# Interface replacements in a minibinder against ribonuclease VapC

The target was the archaeal ribonuclease VapC.

Target sequence: MRFVDASVFVHAFLKPRRRLKPHEAEIKEAAKVIVRRIDGGEEVGLTVVQLAEIANILERYMPLEKALQVEKFLIYAPNVEVYGVDRRACAEALKVAEERGVGLSDAIAYVLMLQNNVEEIYSFDRDFDKLEGVRRLTSPTP

Starting binder sequence: MTERERELLEDRLGQAFLLRVKEILRMRKAGVSREELSDSDKRALSGYEAVRKEYAGKGISAFLQAIRKLAAAM

The two are predicted to dock like this:
Amino acid sequence: MRFVDASVFVHAFLKPRRRLKPHEAEIKEAAKVIVRRIDGGEEVGLTVVQLAEIANILERYMPLEKALQVEKFLIYAPNVEVYGVDRRACAEALKVAEERGVGLSDAIAYVLMLQNNVEEIYSFDRDFDKLEGVRRLTSPTP
Amino acid sequence: MTERERELLEDRLGQAFLLRVKEILRMRKAGVSREELSDSDKRALSGYEAVRKEYAGKGISAFLQAIRKLAAAM
């Protein structure tokens, strides 16, 4: 089982405002491949923090009804686990964020990954490369 | 019942169905065999698996709509 962060859904679902460079188009296509595997039943996890990030971004950039369908899938699909986050986990994540120079939301995902023995995350956010014991993936394993 | 009320009910039934399947899958991971499931739970799991197989990778909206139809028919 792998975690997934908001960057995957942002790249997969947001329409570009201008023509994408080849590298940007490759990232968007890679994100779409990951979403198709999740849609196809691959087991993934995320915290309520990542869910809220996804919701805020999608609702800003697409019709509310379309954004809510993605959110409904993430909340209810049997292959998707949404982890709760308490104040203690946030406090531990803050220490990680300060020590490694990453944002709090990334650090929360990391703490929950360690607590749940999850070693891999789908993410286009290179800040996960700064976190020991987890591997950042931009494509599914063949 | 109005058409809007019917649509809302069908959506809620689909959501409840998915939560039920999630619980069934948790039971299976905990060691409950398929043969130990109730007939009702066996039908729910089989229905979910059929929808998953037919709609895998075809889009979230298509999957959710198929679940709504399945749940309403049960």

Every structure here was computed, and each verdict came from a predicted interface score, with no affinity measured.

## Helices 1 and 2 against the target's loops

The first mutant carried K to R at position 22, in binder helix 1. The lysine had rested on target P78 and hydrogen-bonded to the backbone of A77 and V80. The replacement was predicted to be harmless but no improvement, so the starting design remained the parent. Arginine kept those contacts and formed a salt bridge with target E81, while binder R26 lost its own bridge to that residue. One charge pair had probably just replaced another.

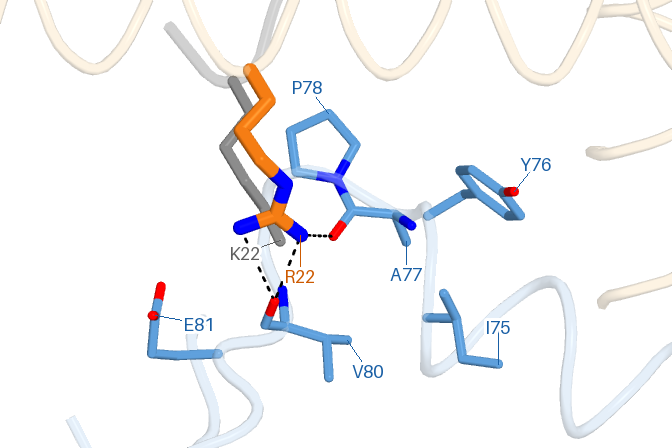
K to R at position 22, with the old side chain gray, the new one orange, and target residues including A77, P78, V80 and E81 blue. These views use one predicted model apiece and draw its polar contacts as dashes; the description keeps to bonds found in a majority of the models.

In helix 2, R to I at position 52 replaced an arginine that lay against target G40 and G41 and hydrogen-bonded to N79 and the D39 backbone. This mutant was superior by the score and became the parent. I52 touched only target G40; elsewhere, binder I60 gained contact with target V70, and binder K58 lost its backbone hydrogen bond to target D39. A compact hydrophobic side chain may have seated the binder better against this glycine-containing loop, despite the loss of polar contacts.

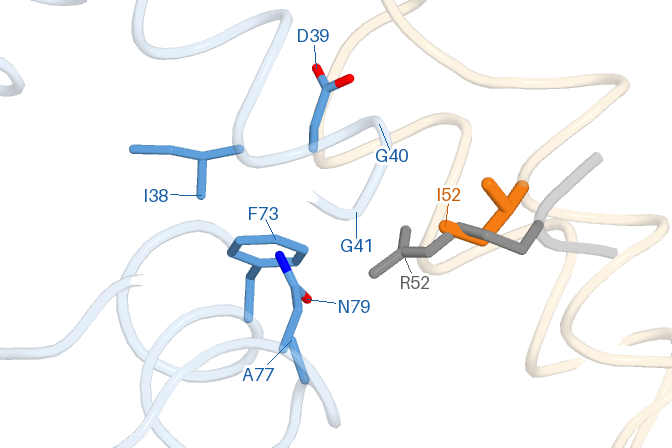
R to I at position 52, beside target D39, G40, G41 and N79.

The next mutant combined L to M at position 18, V to A at position 21 and Y to D at position 48. All three original residues touched target P78, and L18 also met target Y76. The combination was predicted to be very harmful and was dropped. No reliable binding pose emerged. Thinning the nonpolar cover around the proline while adding a charge was a plausible cause, though no single replacement could be blamed.

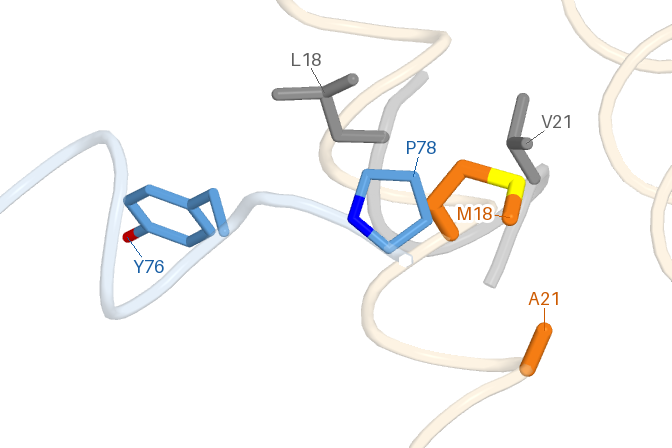
L to M at position 18 and V to A at position 21, with target Y76 and P78.

## Helices 3 and 1 around target F73, Y76 and P78

I to T at position 52 came with I to P at position 60 and L to D at position 64. In the parent, I52 met target G40, while in helix 3, I60 nestled against target F13, V70 and F73, and L64 against Q69 and K72. By the score the mutant was far inferior, and its placement was too uncertain to read contacts from. Each replacement reduced hydrophobic bulk, and proline may also have distorted the local backbone, but these effects were not separated.

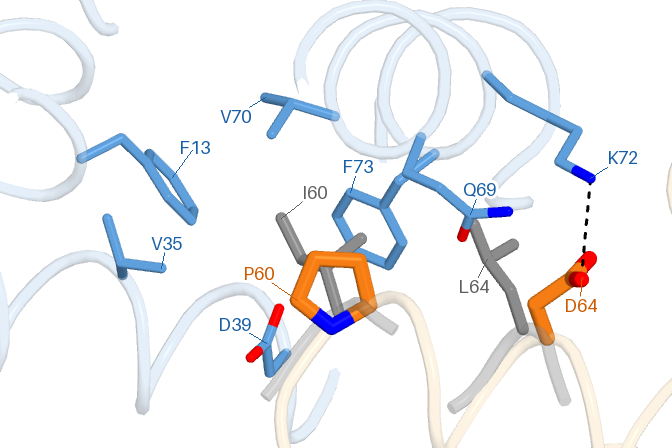
I to P at position 60 and L to D at position 64, near target F13, Q69, V70, K72 and F73.

Q to N at position 15 shortened a helix 1 side chain that leaned on target Y76. The score was essentially unchanged, and the parent was kept. Asparagine touched both K72 and Y76 of the target, suggesting that either amide could serve here.

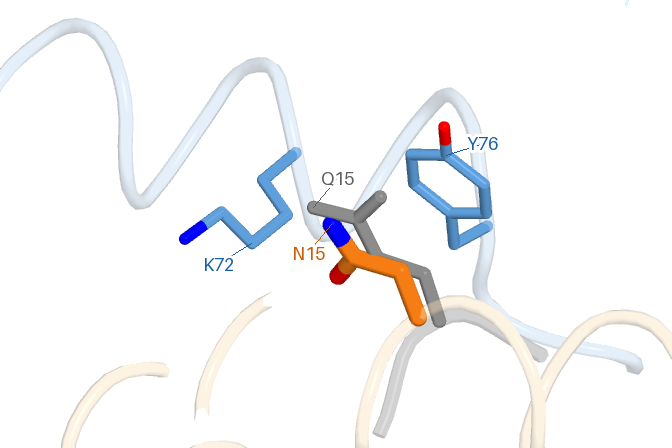
Q to N at position 15, beside target K72 and Y76.

V to H at position 21 altered another helix 1 residue, one that bordered target P78. The prediction was strongly harmful, and the replacement was discarded. The binder could no longer be placed with confidence. Histidine, larger and more polar than valine, probably fitted poorly beside the proline ring.

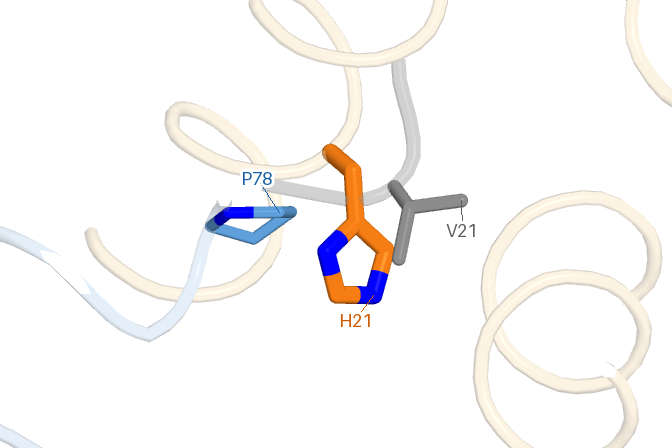
V to H at position 21, next to target P78.

K to F at position 22 exchanged the lysine that touched target P78 and bonded to the A77 and V80 backbone. This mutant proved far inferior by the score and gave no dependable pose. Unlike lysine and arginine, a phenyl ring cannot donate hydrogen bonds to backbone carbonyls, which likely explained why arginine had been tolerated and phenylalanine was not.

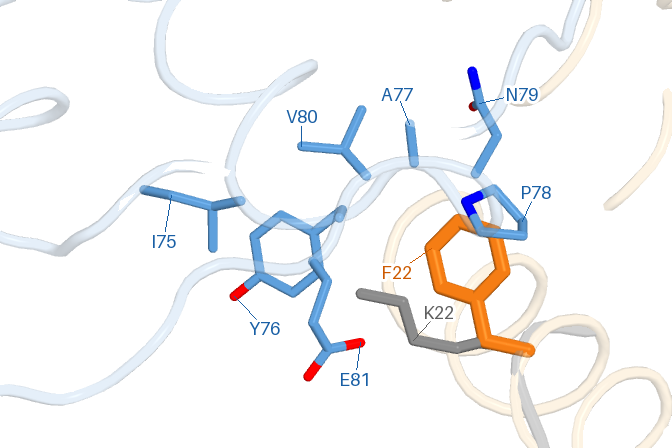
K to F at position 22, laid onto the parent's pose near target A77, P78 and V80.

Another mutant joined L to I at position 18, K to H at position 29 and G to V at position 57. Binder L18 had contacted target Y76 and P78, K29 had paired with target E43, and the backbone of loop residue G57 had hydrogen-bonded to target D39. Together they were predicted to be very harmful, so the parent stood. The modelled pose was unreliable. Altered branching at 18, a weakened charge pair or a stiffer loop could each have contributed.

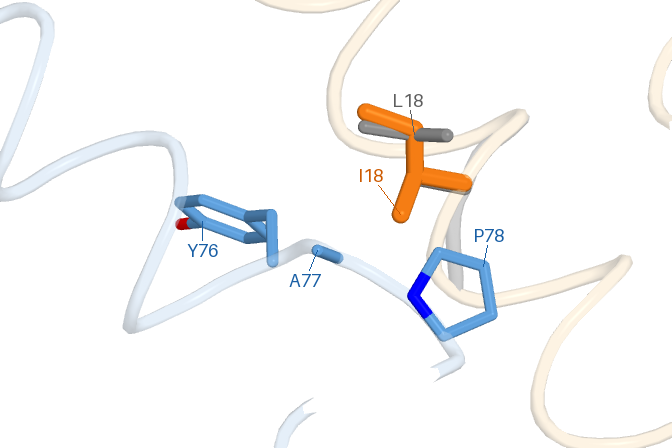
L to I at position 18, superimposed on the parent's pose beside target Y76, A77 and P78.

## The binder loop at target D39 and the neighboring helices

A to G at position 56 removed a methyl group from the loop between helices 2 and 3, where alanine only grazed target D39 and G40. The mutant was far superior by the score and became the parent. Glycine made equally faint contact, but the backbone of binder K58 regained its hydrogen bond to target D39. The benefit was probably indirect: glycine allows backbone angles that other residues disfavor, and may have let the loop settle around the aspartate.

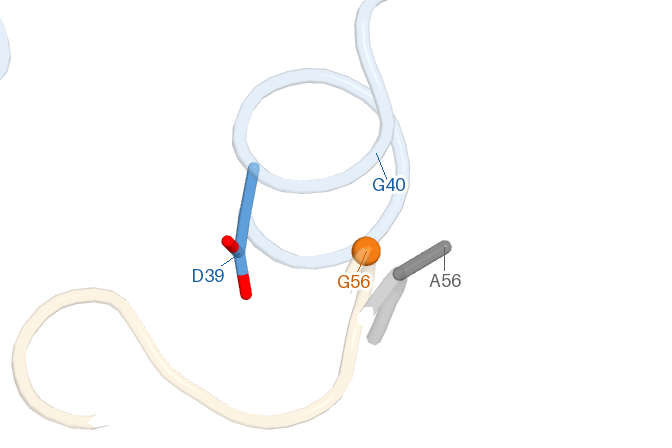
A to G at position 56, opposite target D39 and G40.

E to A at position 54 changed a helix 2 residue with no persistent target contact. It was predicted to be harmful and was not kept. Alanine made no lasting contact either, so the interface contacts did not explain the result.

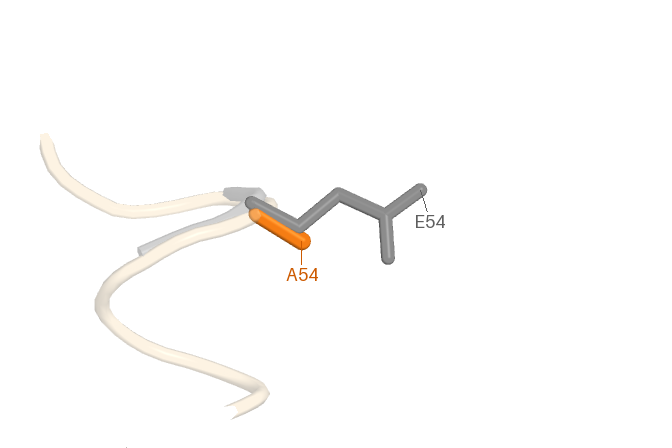
E to A at position 54, with no target residue near enough to be drawn.

Three earlier replacements were then combined: Q to N at position 15, K to R at position 22 and E to A at position 54. In this parent, Q15 met target Y76, K22 met target P78 and the V80 backbone, and E54 had no regular partner. The result was inferior by the score and was set aside. N15 added contact with target K72, and R22 added bonds to the target's A77 backbone and E81. Alanine 54 was the likeliest cause, since it had scored worse alone, whereas the other two had been neutral on earlier parents.

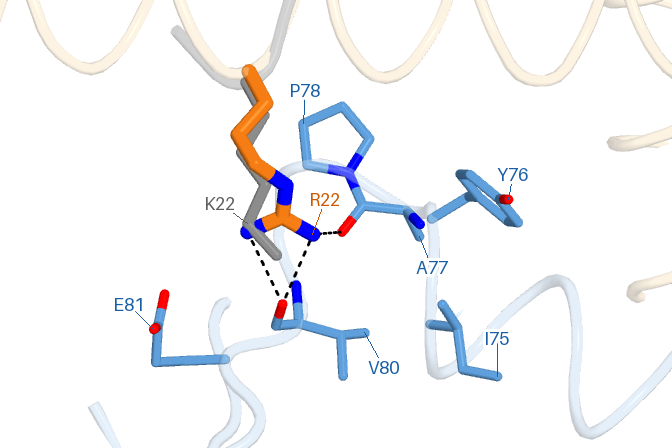
K to R at position 22 in the combined mutant, with target A77, P78, V80 and E81.

G to R at position 59 put a long side chain on a loop residue whose backbone hydrogen-bonded to target D39. The score placed this mutant far below the parent. R59 merely brushed D39, and binder I60 lost contact with target F13. The loop seemed to need glycine here, both to reach the aspartate and to position the start of helix 3.

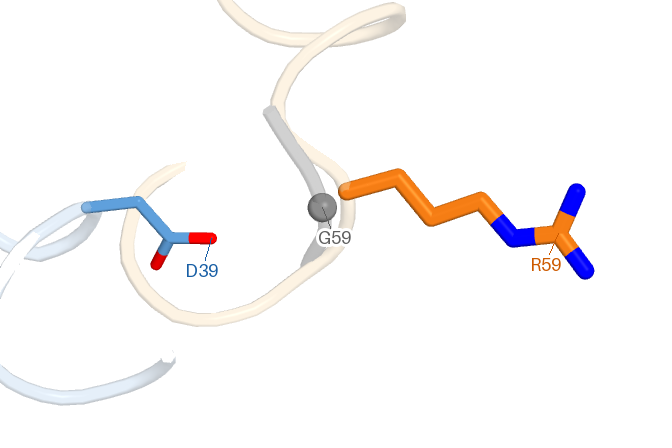
G to R at position 59, beside target D39.

In helix 1, K to R at position 22 was combined with L to V at position 25 and M to K at position 27. K22 had engaged target P78 and the V80 backbone, L25 had skimmed P78, and M27 had made no consistent target contact. The set was predicted to be helpful, and all three replacements passed into the new parent. R22 again added the target's A77 backbone and E81 as partners, while V25 stayed marginal and K27 found no stable partner. Because arginine alone had been neutral on the starting design, the gain could not be assigned to its salt bridge or to any one replacement.

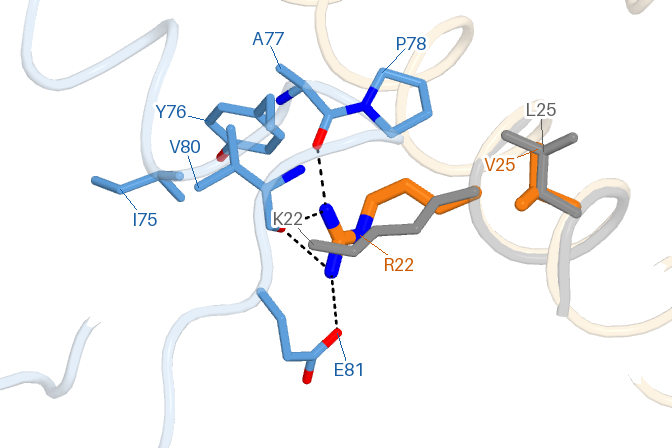
K to R at position 22 and L to V at position 25, near target A77, P78, V80 and E81.

Q to W at position 15, Y to W at position 48 and S to L at position 61 enlarged one residue in each helix. The originals had touched target Y76, P78 and, faintly, Q69, respectively. This mutant was far inferior by the score and was not carried forward. On the target, W15 reached K72 and Y76, W48 stayed on P78, and L61 settled against Q69. Binder I60 also gained contacts with target V35 and D39, but binder L18 left P78 and K58 lost its bond to D39. The added bulk may have shifted the binder, trading useful contacts for less useful ones.

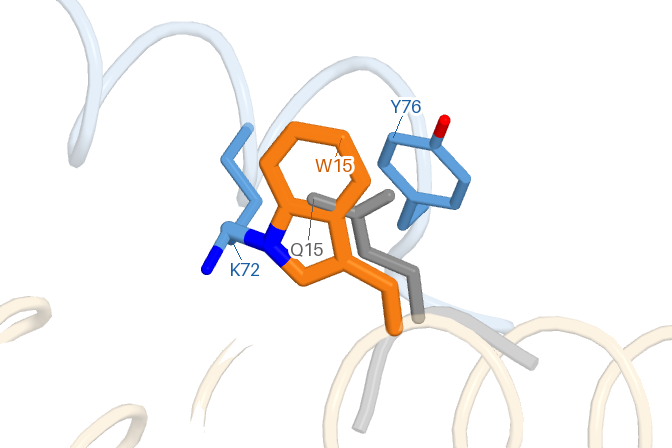
Q to W at position 15, against target K72 and Y76.

Q to E at position 15 was tried with I to R at position 52 and G to L at position 56. Previously, Q15 lay on target Y76, I52 lay on target G40, and G56 lightly touched target D39 and G40. The combination was predicted to be very harmful, leaving the parent unchanged. E15 gained a salt bridge to target K72, R52 covered target G40 and G41, and L56 grazed target R36 and G40. However, binder G57 and K58 lost their backbone bonds to D39, and I60 came off target V70. Undoing the earlier gains at 52 and 56 probably outweighed the new charge pair.

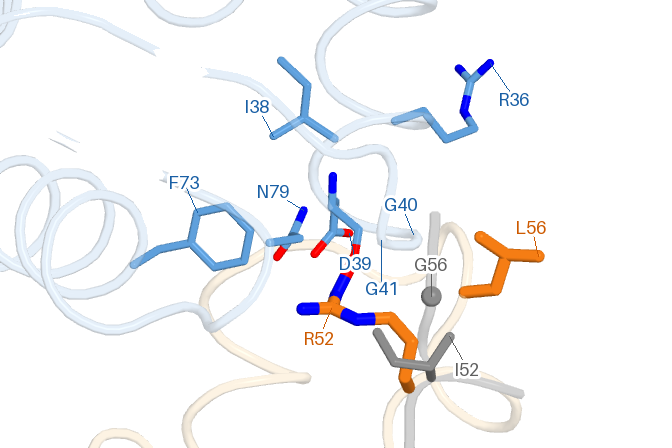
I to R at position 52 and G to L at position 56, near target R36, D39, G40 and G41.

G to W at position 57 replaced a loop glycine whose backbone bonded to target D39. By the score it was far inferior, and it was rejected. Tryptophan spread over target R36, R37 and G40, and binder G56 gained a backbone hydrogen bond with G40, but neither W57 nor K58 bonded to D39. The new surface contact apparently could not compensate for a looser hold on the aspartate.

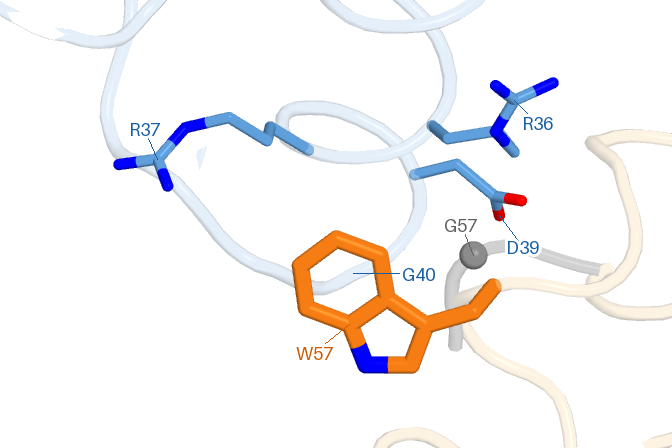
G to W at position 57, with target R36, R37, D39 and G40.

## The whole interface

The best design carried R to I at position 52, A to G at position 56, K to R at position 22, L to V at position 25 and M to K at position 27. It was far superior to the start by the score, and its interface was predicted with confidence.

Final binder sequence: MTERERELLEDRLGQAFLLRVREIVRKRKAGVSREELSDSDKRALSGYEAVIKEYGGKGISAFLQAIRKLAAAM

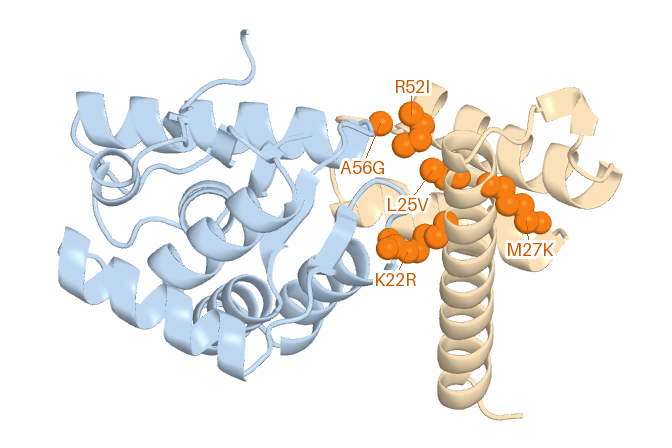
The final complex, with the target pale blue, the binder pale orange, and side chains that differ from the start as orange spheres.

Around target Y76 and P78, the predictions favored a largely nonpolar cradle of binder L18, L19, V21 and Y48, with either amide at 15. Position 22 called for a long, positive hydrogen-bond donor, lysine or arginine, to reach the target backbone. Binder K29 paired with target E43, D11 paired with target K72, and I60, F63 and L64 covered target F13, Q69, V70 and F73, although none of these binder positions was tested alone.

At target D39 and G40, the predictions favored isoleucine over arginine at 52 and glycines at 56, 57 and 59, with the backbone of binder residues 57 to 59 bonding to the aspartate. They disfavored bulky side chains in that loop, histidine at 21, phenylalanine at 22 and alanine at 54, as well as combinations that put aspartate into the hydrophobic patches. Added contacts were no guarantee of better predicted binding, particularly when they came with the loss of the loop's hydrogen bonds to D39.